# Design review: a minibinder for a MmcQ/YjbR family protein

The target was a MmcQ/YjbR family DNA-binding protein from Lactobacillales.

Target sequence: MNRTDIFEYVKNKYLTDPEYLWKKYPRYAVLRHQDSRKWYAIIMDVDKVKLDVTEDIGVEDLIDIKLPPETISNLHEFPEFLPAYHMNKTHWISVRLELAKAEELTNLIDESFRLTE

Starting binder sequence: MLSVREAMRRVKAIFEAAGGGDTSPEVRAEVEAVLGRPVTQKDMDELYVLAMAEEYRALERLIRRIRSR

Predicted complex (target, then binder):
């Protein structure tokens, strides 16, 4: 499930359109609630070198999602999860889109959406 | 009136205590109390984006601009 698939999913389910708030990072996309303006996900294109997960060269997409701290603590056993890139690491976790299963990813997005209502 | 650096520190603490990504009216009211000035939703987005990117000089300039209105 790539960034385009995620945008389609949240558009259909939540009527979310991505918002691009960074001049320096024009592809960083915020998914947020329309009324409260709370963020429930951020999709970022990040240099793999900065992630320190591989010697591979290039950029990959992460999605940051908000979860309960205990849930986040339990997820770090699995390779698709990283400490939150840029966001609060107690309440957010990064998911590598190239490793995550689609059903897992949509379940995590849905939980983050509910948690931020 | 707080110094710009103290105001920046408290605004960052408000964002951290809210868990990140929270620019809701409730959090905006807390930021307004620290800055002593009205804060728009656009200001909230800019404040948070600059804090997240660690653009502290730009963040201080934004706080000065908001407080001068």
């Amino acid at each position: 499930m790539n960034r385009t698939d995620i945008f389609e999913y949240v558009k259909n389910k939540y009527l979310t359109d991505p918002e691009y708030l960074w001049k320096k990072y024009p592809r960083y996309a915020v998914l947020r609630h329309q009324d409260s303006r709370k963020w429930y996900a951020i999709i970022m294109d990040v240099d793999k070198v900065k992630l320190d997960v591989t010697e591979d060269i290039g950029v990959e997409d992460l999605i940051d999602i908000k979860l309960p701290p205990e849930t986040i603590s339990n997820l770090h056993e699995f390779p698709e999860f990283l400490p939150a890139y840029h966001m609060n690491k107690t309440h957010w976790i990064s998911v590598r889109l190239e490793l995550a299963k689609a059903e897992e990813l949509t379940n995590l997005i849905d939980e983050s959406f509910r948690l931020t209502e | 009136m707080l110094s710009v650096r103290e105001a920046m520190r408290r605004v960052k603490a408000i964002f951290e205590a809210a868990g990140g990504g929270d620019t809701s009216p409730e959090v905006r009211a807390e930021v307004e109390a620290v800055l002593g000035r009205p804060v728009t939703q656009k200001d909230m987005d800019e404040l948070y984006v600059l804090a997240m990117a660690e653009e502290y000089r730009a963040l201080e300039r934004l706080i000065r601009r908001i407080r001068s209105r």

Every structure and binding outcome here was predicted by computation, and none was measured.

## Round 1: Tyr48→Val

Tyr48, in the binder's third helix, rested against target Trp39 and was replaced with valine. What Tyr48→Val did was sharply reduce predicted binding, so the starting design remained the incumbent. The variant could not be placed reliably on the target. Valine branches close to the backbone, which may have suited this helical position poorly.

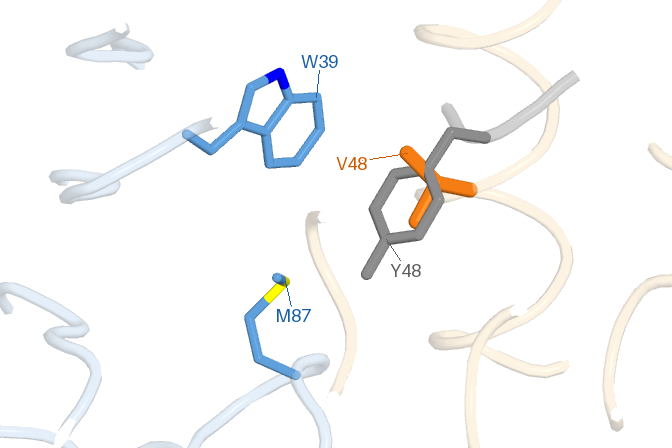
Tyr48→Val beside target Trp39 and Met87, with the old side chain gray, the new one orange and target residues blue. Throughout, dashed lines are the polar contacts of just the one model drawn; only those that persist from model to model count as bonds in the text.

## Round 2: Gly20→Asn and Glu55→Gln

The binder was changed at two loop positions: Gly20, whose backbone hydrogen-bonded to target Trp92, became asparagine, and Glu55, salt-bridged to target Lys24, became glutamine. What followed for predicted binding was severe impairment. No dependable pose emerged. Either the loss of glycine's flexibility or the loss of charge could have been responsible.

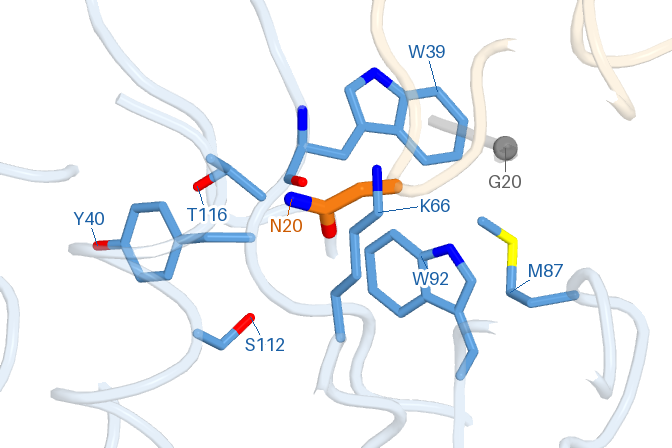
Gly20→Asn laid onto the earlier design's pose, with target residues including Trp39, Lys66, Met87 and Trp92.

## Round 3: Glu46→Asn and Val49→Phe

In binder helix 3, Glu46, which had no lasting target contact, became asparagine, and Val49, which touched target Leu21 and Trp22, became phenylalanine. This variant was predicted to be a far stronger binder and became the incumbent.

Asn46 hydrogen-bonded to target Trp22, while Phe49 nestled among target Trp22, Tyr25, Tyr28, Trp39 and His86. Elsewhere, binder Asp45 gained a hydrogen bond to target Trp39, and binder Glu55 lost its salt bridge. A phenyl ring probably filled the aromatic pocket better than valine, although neither edit was tested alone.

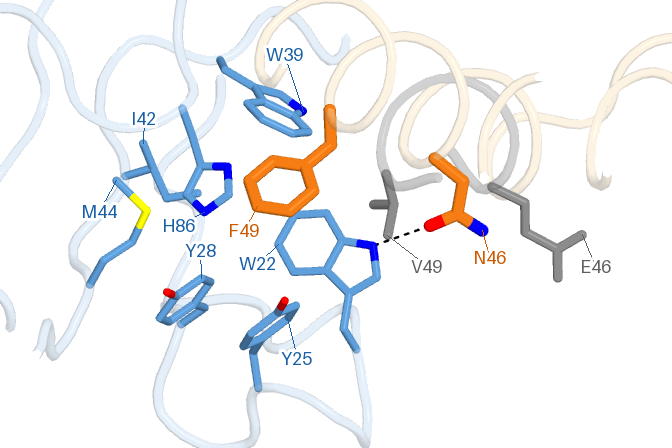
Val49→Phe and Glu46→Asn, with target residues including Trp22, Tyr25, Tyr28, Trp39 and His86.

## Round 4: Glu54→Arg

Glu54, a binder loop residue without a steady partner on the target, became arginine. In silico, the variant's affinity improved over the incumbent, and the edit was carried forward. Arg54 lay near target Lys89, and binder Pro25 gained contact with target Ser36. Neighboring positive charges should repel, so the local contacts did not explain the gain.

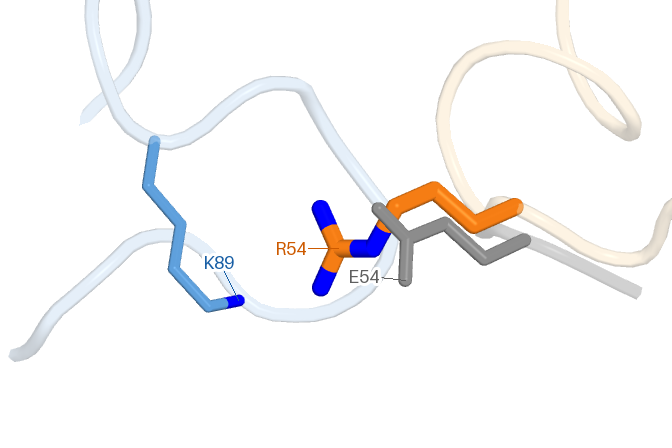
Glu54→Arg beside target Lys89.

## Round 5: Asp45→Leu

Asp45, in binder helix 3, formed a salt bridge with target Arg32 and touched target Leu21 and Trp39. Replacing it with leucine seemed to leave predicted affinity far lower. The binder adopted a different pose, with Leu45 against target Trp22, Tyr25 and His86. The charge pair had probably helped set the binder's orientation.

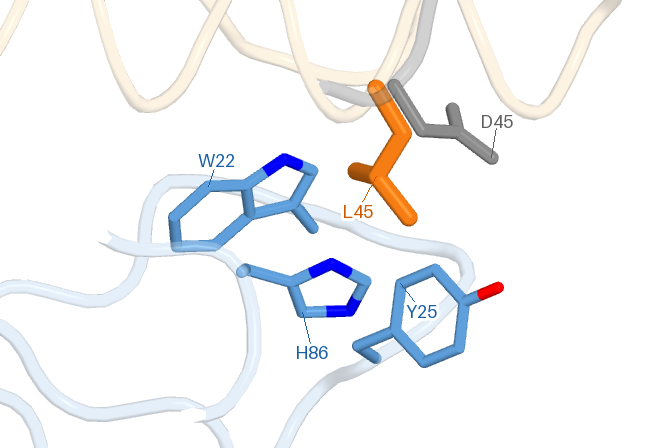
Asp45→Leu with target Trp22, Tyr25 and His86, the old binder laid onto the new pose.

## Round 6: Phe49→Asn and Arg54→Tyr

Binder Phe49, then surrounded by target Trp22, Tyr28, Trp39, His86 and Met87, became asparagine, and Arg54, near target Lys89, became tyrosine. What the pair did was greatly reduce predicted binding. The complex had no trustworthy pose. A small polar amide was plausibly a poor filling for the aromatic pocket, but the edit at 54 may also have contributed.

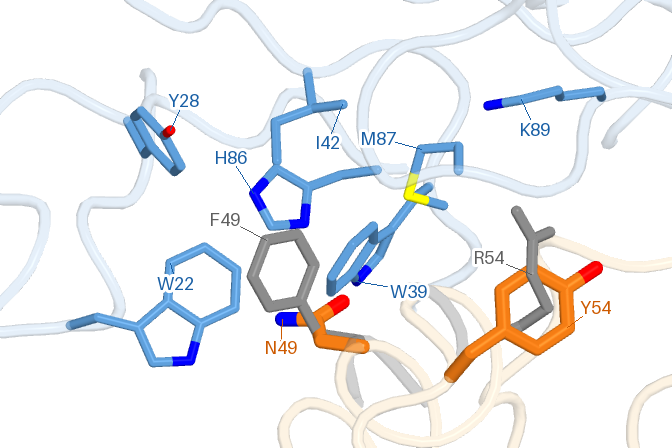
Phe49→Asn and Arg54→Tyr laid onto the earlier design's pose, with target residues including Trp22, Tyr28, Trp39 and Lys89.

## Round 7: Asp22→His and Met52→Asp

The binder was changed at loop residue Asp22, which leaned on target Lys38, and at Met52 in helix 3, which lay against target Met87 and Asn88. With histidine and aspartate in their respective places, predicted binding was impaired.

His22 touched target Trp39, while Asp52 hydrogen-bonded to target Asn88 but no longer reached Met87. The new bond may not have repaid the lost nonpolar contact, or the removal of an acid beside target Lys38 may have mattered.

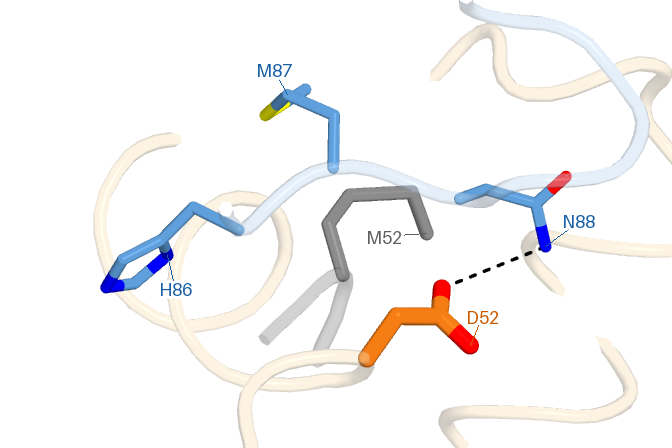
Met52→Asp with target His86, Met87 and Asn88.

## Round 8: Gly20→Leu

Binder Gly20, which in this incumbent only grazed target Lys66 and His91, became leucine. The variant was modelled as a much weaker binder. Leu20 met target Trp92, but the backbones of binder Gly19 and Gly21 lost their hydrogen bonds to target Lys66, as did binder Thr23 to the backbone of target Arg37. Accommodating a side chain apparently displaced the loop.

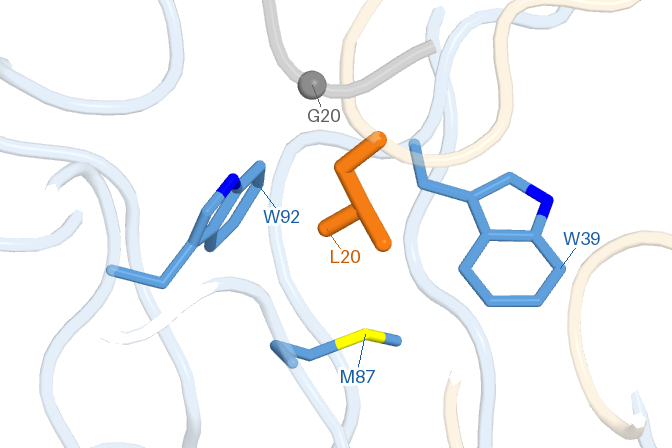
Gly20→Leu with target Trp39, Met87 and Trp92, the old binder laid onto the new pose.

## Round 9: Tyr48→Ala

Binder Tyr48, now against target Trp39 and Met87, became alanine. Computed affinity improved, and this variant took over as the incumbent.

Ala48 still touched target Trp39, and the binder's backbone hydrogen bonds rearranged: Ala18 and Gly20 replaced Gly19 and Gly21 as partners of target Lys66, and Gly19 bonded to target Trp92. A smaller residue may have let the loop settle. Size alone could not explain valine's poor showing in round 1, but alanine is also unbranched and much better suited to a helix.

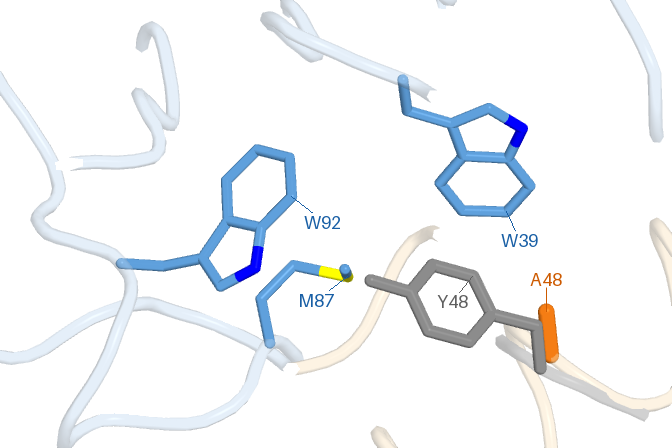
Tyr48→Ala with target Trp39, Met87 and Trp92.

## Round 10: Gly21→Phe and Thr23→Trp

In the binder's loop, Gly21 paired backbone to backbone with target Trp39, while Thr23 touched that residue and hydrogen-bonded to the backbone of target Arg37. Phenylalanine at 21 and tryptophan at 23 appeared to leave predicted affinity much lower.

Both new rings contacted target Trp39, and Phe21 also reached target Met87. However, binder Ala18 and Gly20 lost their backbone hydrogen bonds, suggesting that the added bulk shifted the loop.

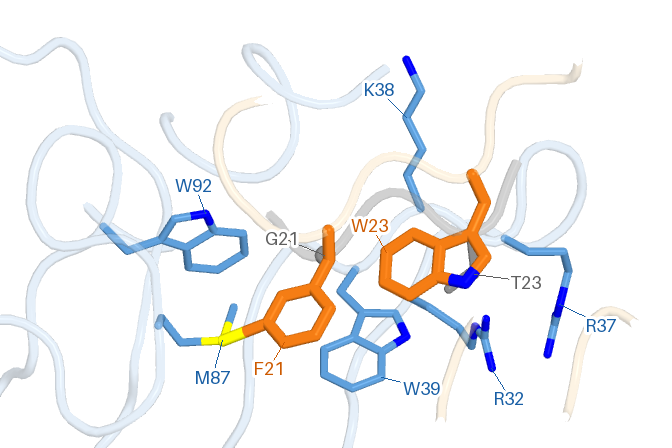
Gly21→Phe and Thr23→Trp, with target residues including Arg37, Trp39, Met87 and Trp92.

## Round 11: Gly20→Leu and Pro25→Tyr

Binder Gly20, its backbone now bonded to target Lys66 and Trp92, became leucine, and Pro25 in helix 2, which brushed target Ser36, became tyrosine. Basically, these edits cut predicted binding steeply. Leu20 lay against target Met87 without glycine's hydrogen bonds, and Tyr25 found no stable partner. Given round 8, the leucine could have sufficed to cause the loss.

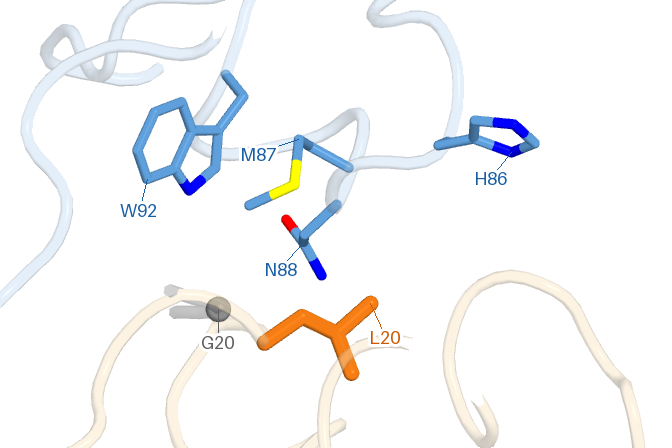
Gly20→Leu with target His86, Met87, Asn88 and Trp92.

## Round 12: Asp45→Ser

The binder was changed by putting serine in place of Asp45, which touched target Leu21 and paired with target Arg32. What followed was a large impairment of modelled binding. Ser45 still hydrogen-bonded to that arginine, while binder Gly20 lost its bond to target Lys66. A neutral hydroxyl seemed an inadequate substitute for a charged carboxylate.

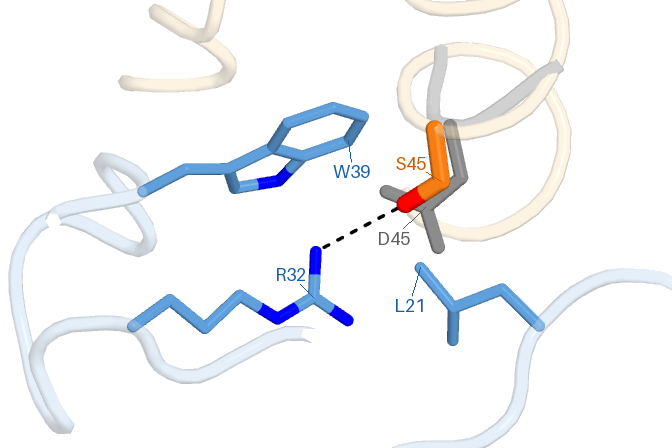
Asp45→Ser with target Leu21, Arg32 and Trp39.

## Round 13: Asp22→Gln and Thr23→Val

Binder Asp22, resting on target Lys38, became glutamine, and Thr23, which contacted target Trp39 and the Arg37 backbone, became valine. As a variant of the incumbent, this was expected to be a far weaker binder.

Gln22 stayed against target Lys38. Val23 touched target Arg37 but lacked the hydroxyl needed to bond with it, and binder Gly20 lost its backbone bonds. The missing hydroxyl, the missing charge at 22, or both may have loosened the loop.

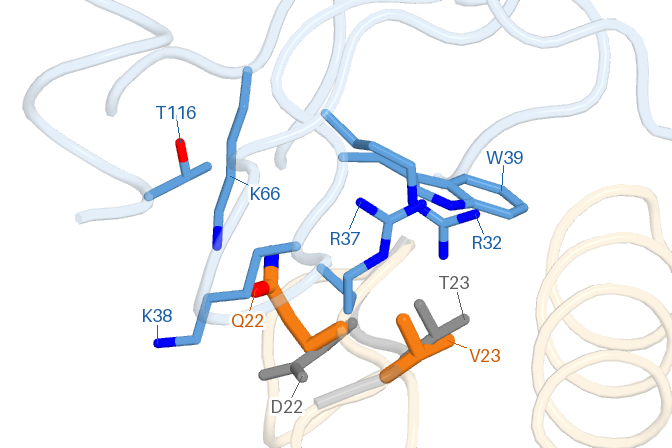
Thr23→Val and Asp22→Gln, with target residues including Arg37, Lys38 and Trp39.

## Round 14: Gly19→Ser and Asp22→Ala

Binder loop residue Gly19, whose backbone bonded to target Trp92, became serine, and Asp22, beside target Lys38, became alanine. In silico, affinity declined sharply relative to the incumbent.

Ser19 kept its backbone bond and added a hydrogen bond to target Lys66, but binder Ala18 and Gly20 lost theirs, and Ala22 scarcely reached target Lys38. Serine may have competed with the binder's own backbone for Lys66, though its effect could not be separated from alanine's.

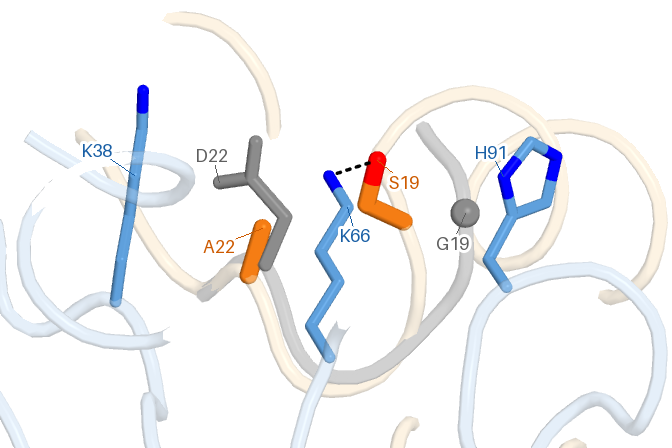
Gly19→Ser and Asp22→Ala with target Lys38, Lys66 and His91.

## Round 15: Gly19→Leu and Gly21→Ser

Binder Gly19 and Gly21 made backbone hydrogen bonds to target Trp92 and Trp39, respectively. Changing them to leucine and serine seemed to leave computed affinity far lower. Those bonds survived, with Leu19 touching target His91 and Ser21 touching both tryptophans. Yet binder Ala18 and Gly20 again lost their bonds, suggesting that the loop's fit depended on at least one of the replaced glycines.

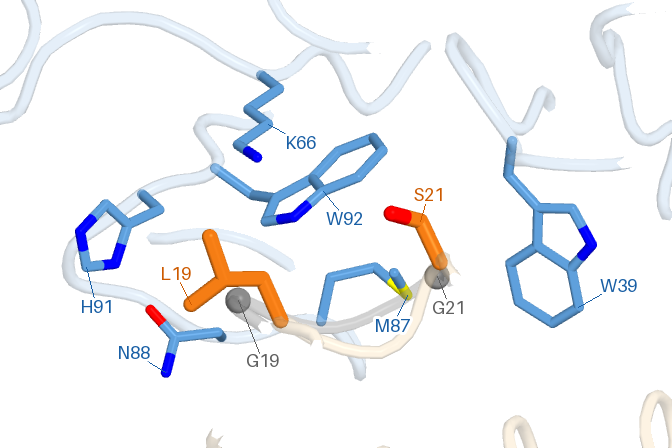
Gly21→Ser and Gly19→Leu, with target residues including Trp39, Lys66, His91 and Trp92.

## Round 16: Gly20→Tyr

Tyrosine replaced binder Gly20, the backbone partner of target Lys66 and Trp92. What this did was markedly reduce predicted binding. Tyr20 leaned on target Met87 instead, while binder Thr23 and Ala48 lost contact with target Trp39. As with the asparagine and leucine variants, the position probably lacked room for a side chain or needed a backbone shape that favors glycine.

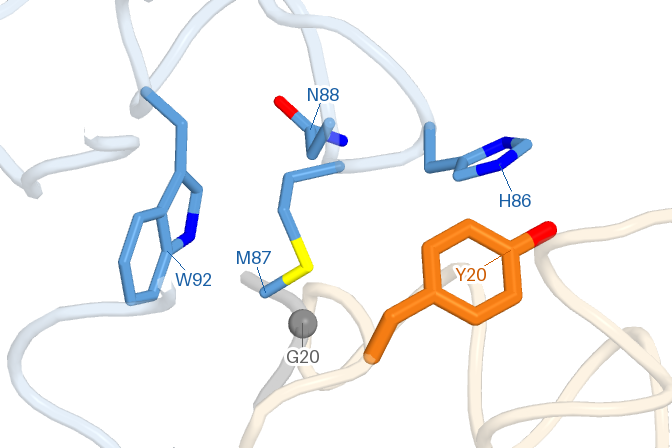
Gly20→Tyr with target His86, Met87, Asn88 and Trp92.

## Round 17: Asp45→Ala

The binder was changed by trimming Asp45, the neighbor of target Leu21 and salt-bridge partner of Arg32, to alanine. Severe impairment of predicted binding followed, and no reliable pose was found. Leucine, serine and alanine differ in size and polarity, so the missing negative charge was their likeliest shared fault.

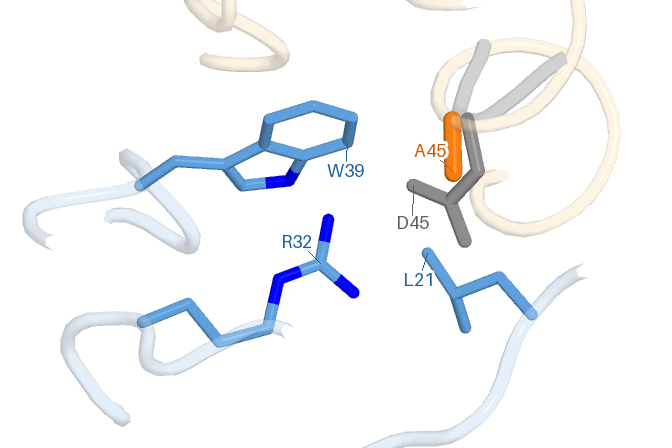
Asp45→Ala with target Leu21, Arg32 and Trp39.

## Round 18: Thr23→Tyr and Gln41→Asn

Binder Thr23, which touched target Trp39 and bonded to the Arg37 backbone, became tyrosine, and Gln41 in helix 3, resting on the same arginine, became asparagine. The variant was predicted to be a much weaker binder than the incumbent.

Tyr23 lay against target Arg32 and Arg37 without threonine's hydrogen bond, Asn41 made no consistent contact, and binder Ala18 and Gly20 lost their backbone bonds. Crowding at 23 and shorter reach at 41 were both plausible causes.

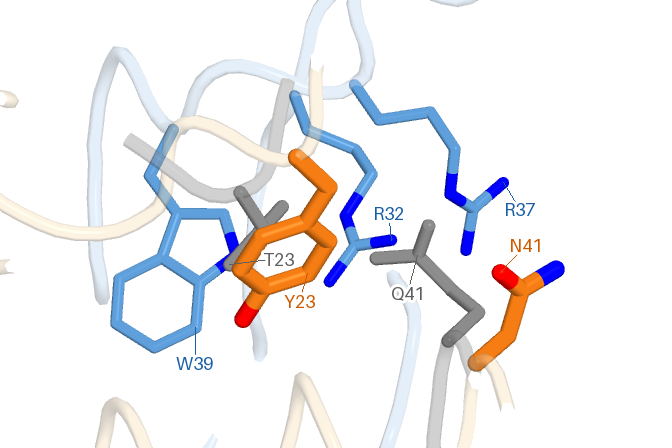
Thr23→Tyr and Gln41→Asn with target Arg32, Arg37 and Trp39.

## The design carrying Glu46→Asn, Tyr48→Ala, Val49→Phe and Glu54→Arg

The best design was the round 9 variant. Its interface was modelled with confidence, and its predicted binding was far better than that of the starting design.

Final binder sequence: MLSVREAMRRVKAIFEAAGGGDTSPEVRAEVEAVLGRPVTQKDMDNLAFLAMAREYRALERLIRRIRSR

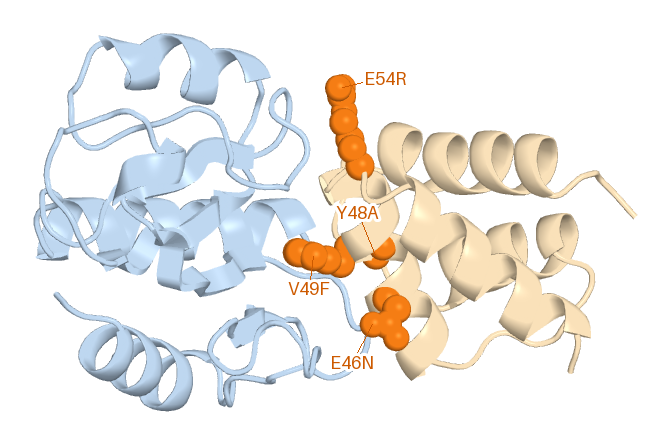
The whole final complex, with the target pale blue, the binder pale orange and side chains that differ from the start as orange spheres.

On binder helix 3, the predictions favored aspartate at 45 to pair with target Arg32, and alanine over tyrosine or valine at 48, against target Trp39. They also favored, as a pair, an aromatic Phe49 among target Trp22, Tyr25, Tyr28 and His86 and a polar Asn46 bonded to target Trp22. Binder Met52 supplied packing against target Met87 and Asn88, while binder Arg54 was preferred to glutamate for no evident structural reason.

The rest of the interface lay mainly along binder residues 18 to 24. Here the predictions favored glycines at 19, 20 and 21, letting the backbone bond to target Lys66, Trp92 and Trp39, followed by an acidic Asp22 beside target Lys38 and the Thr23 hydroxyl at the backbone of target Arg37. The evidence was firmest for Gly20, since its neighbors were edited only in pairs. The changes to avoid were removing the charge at 45 and adding bulk to this loop, where new side-chain contacts repeatedly came at the expense of backbone hydrogen bonds.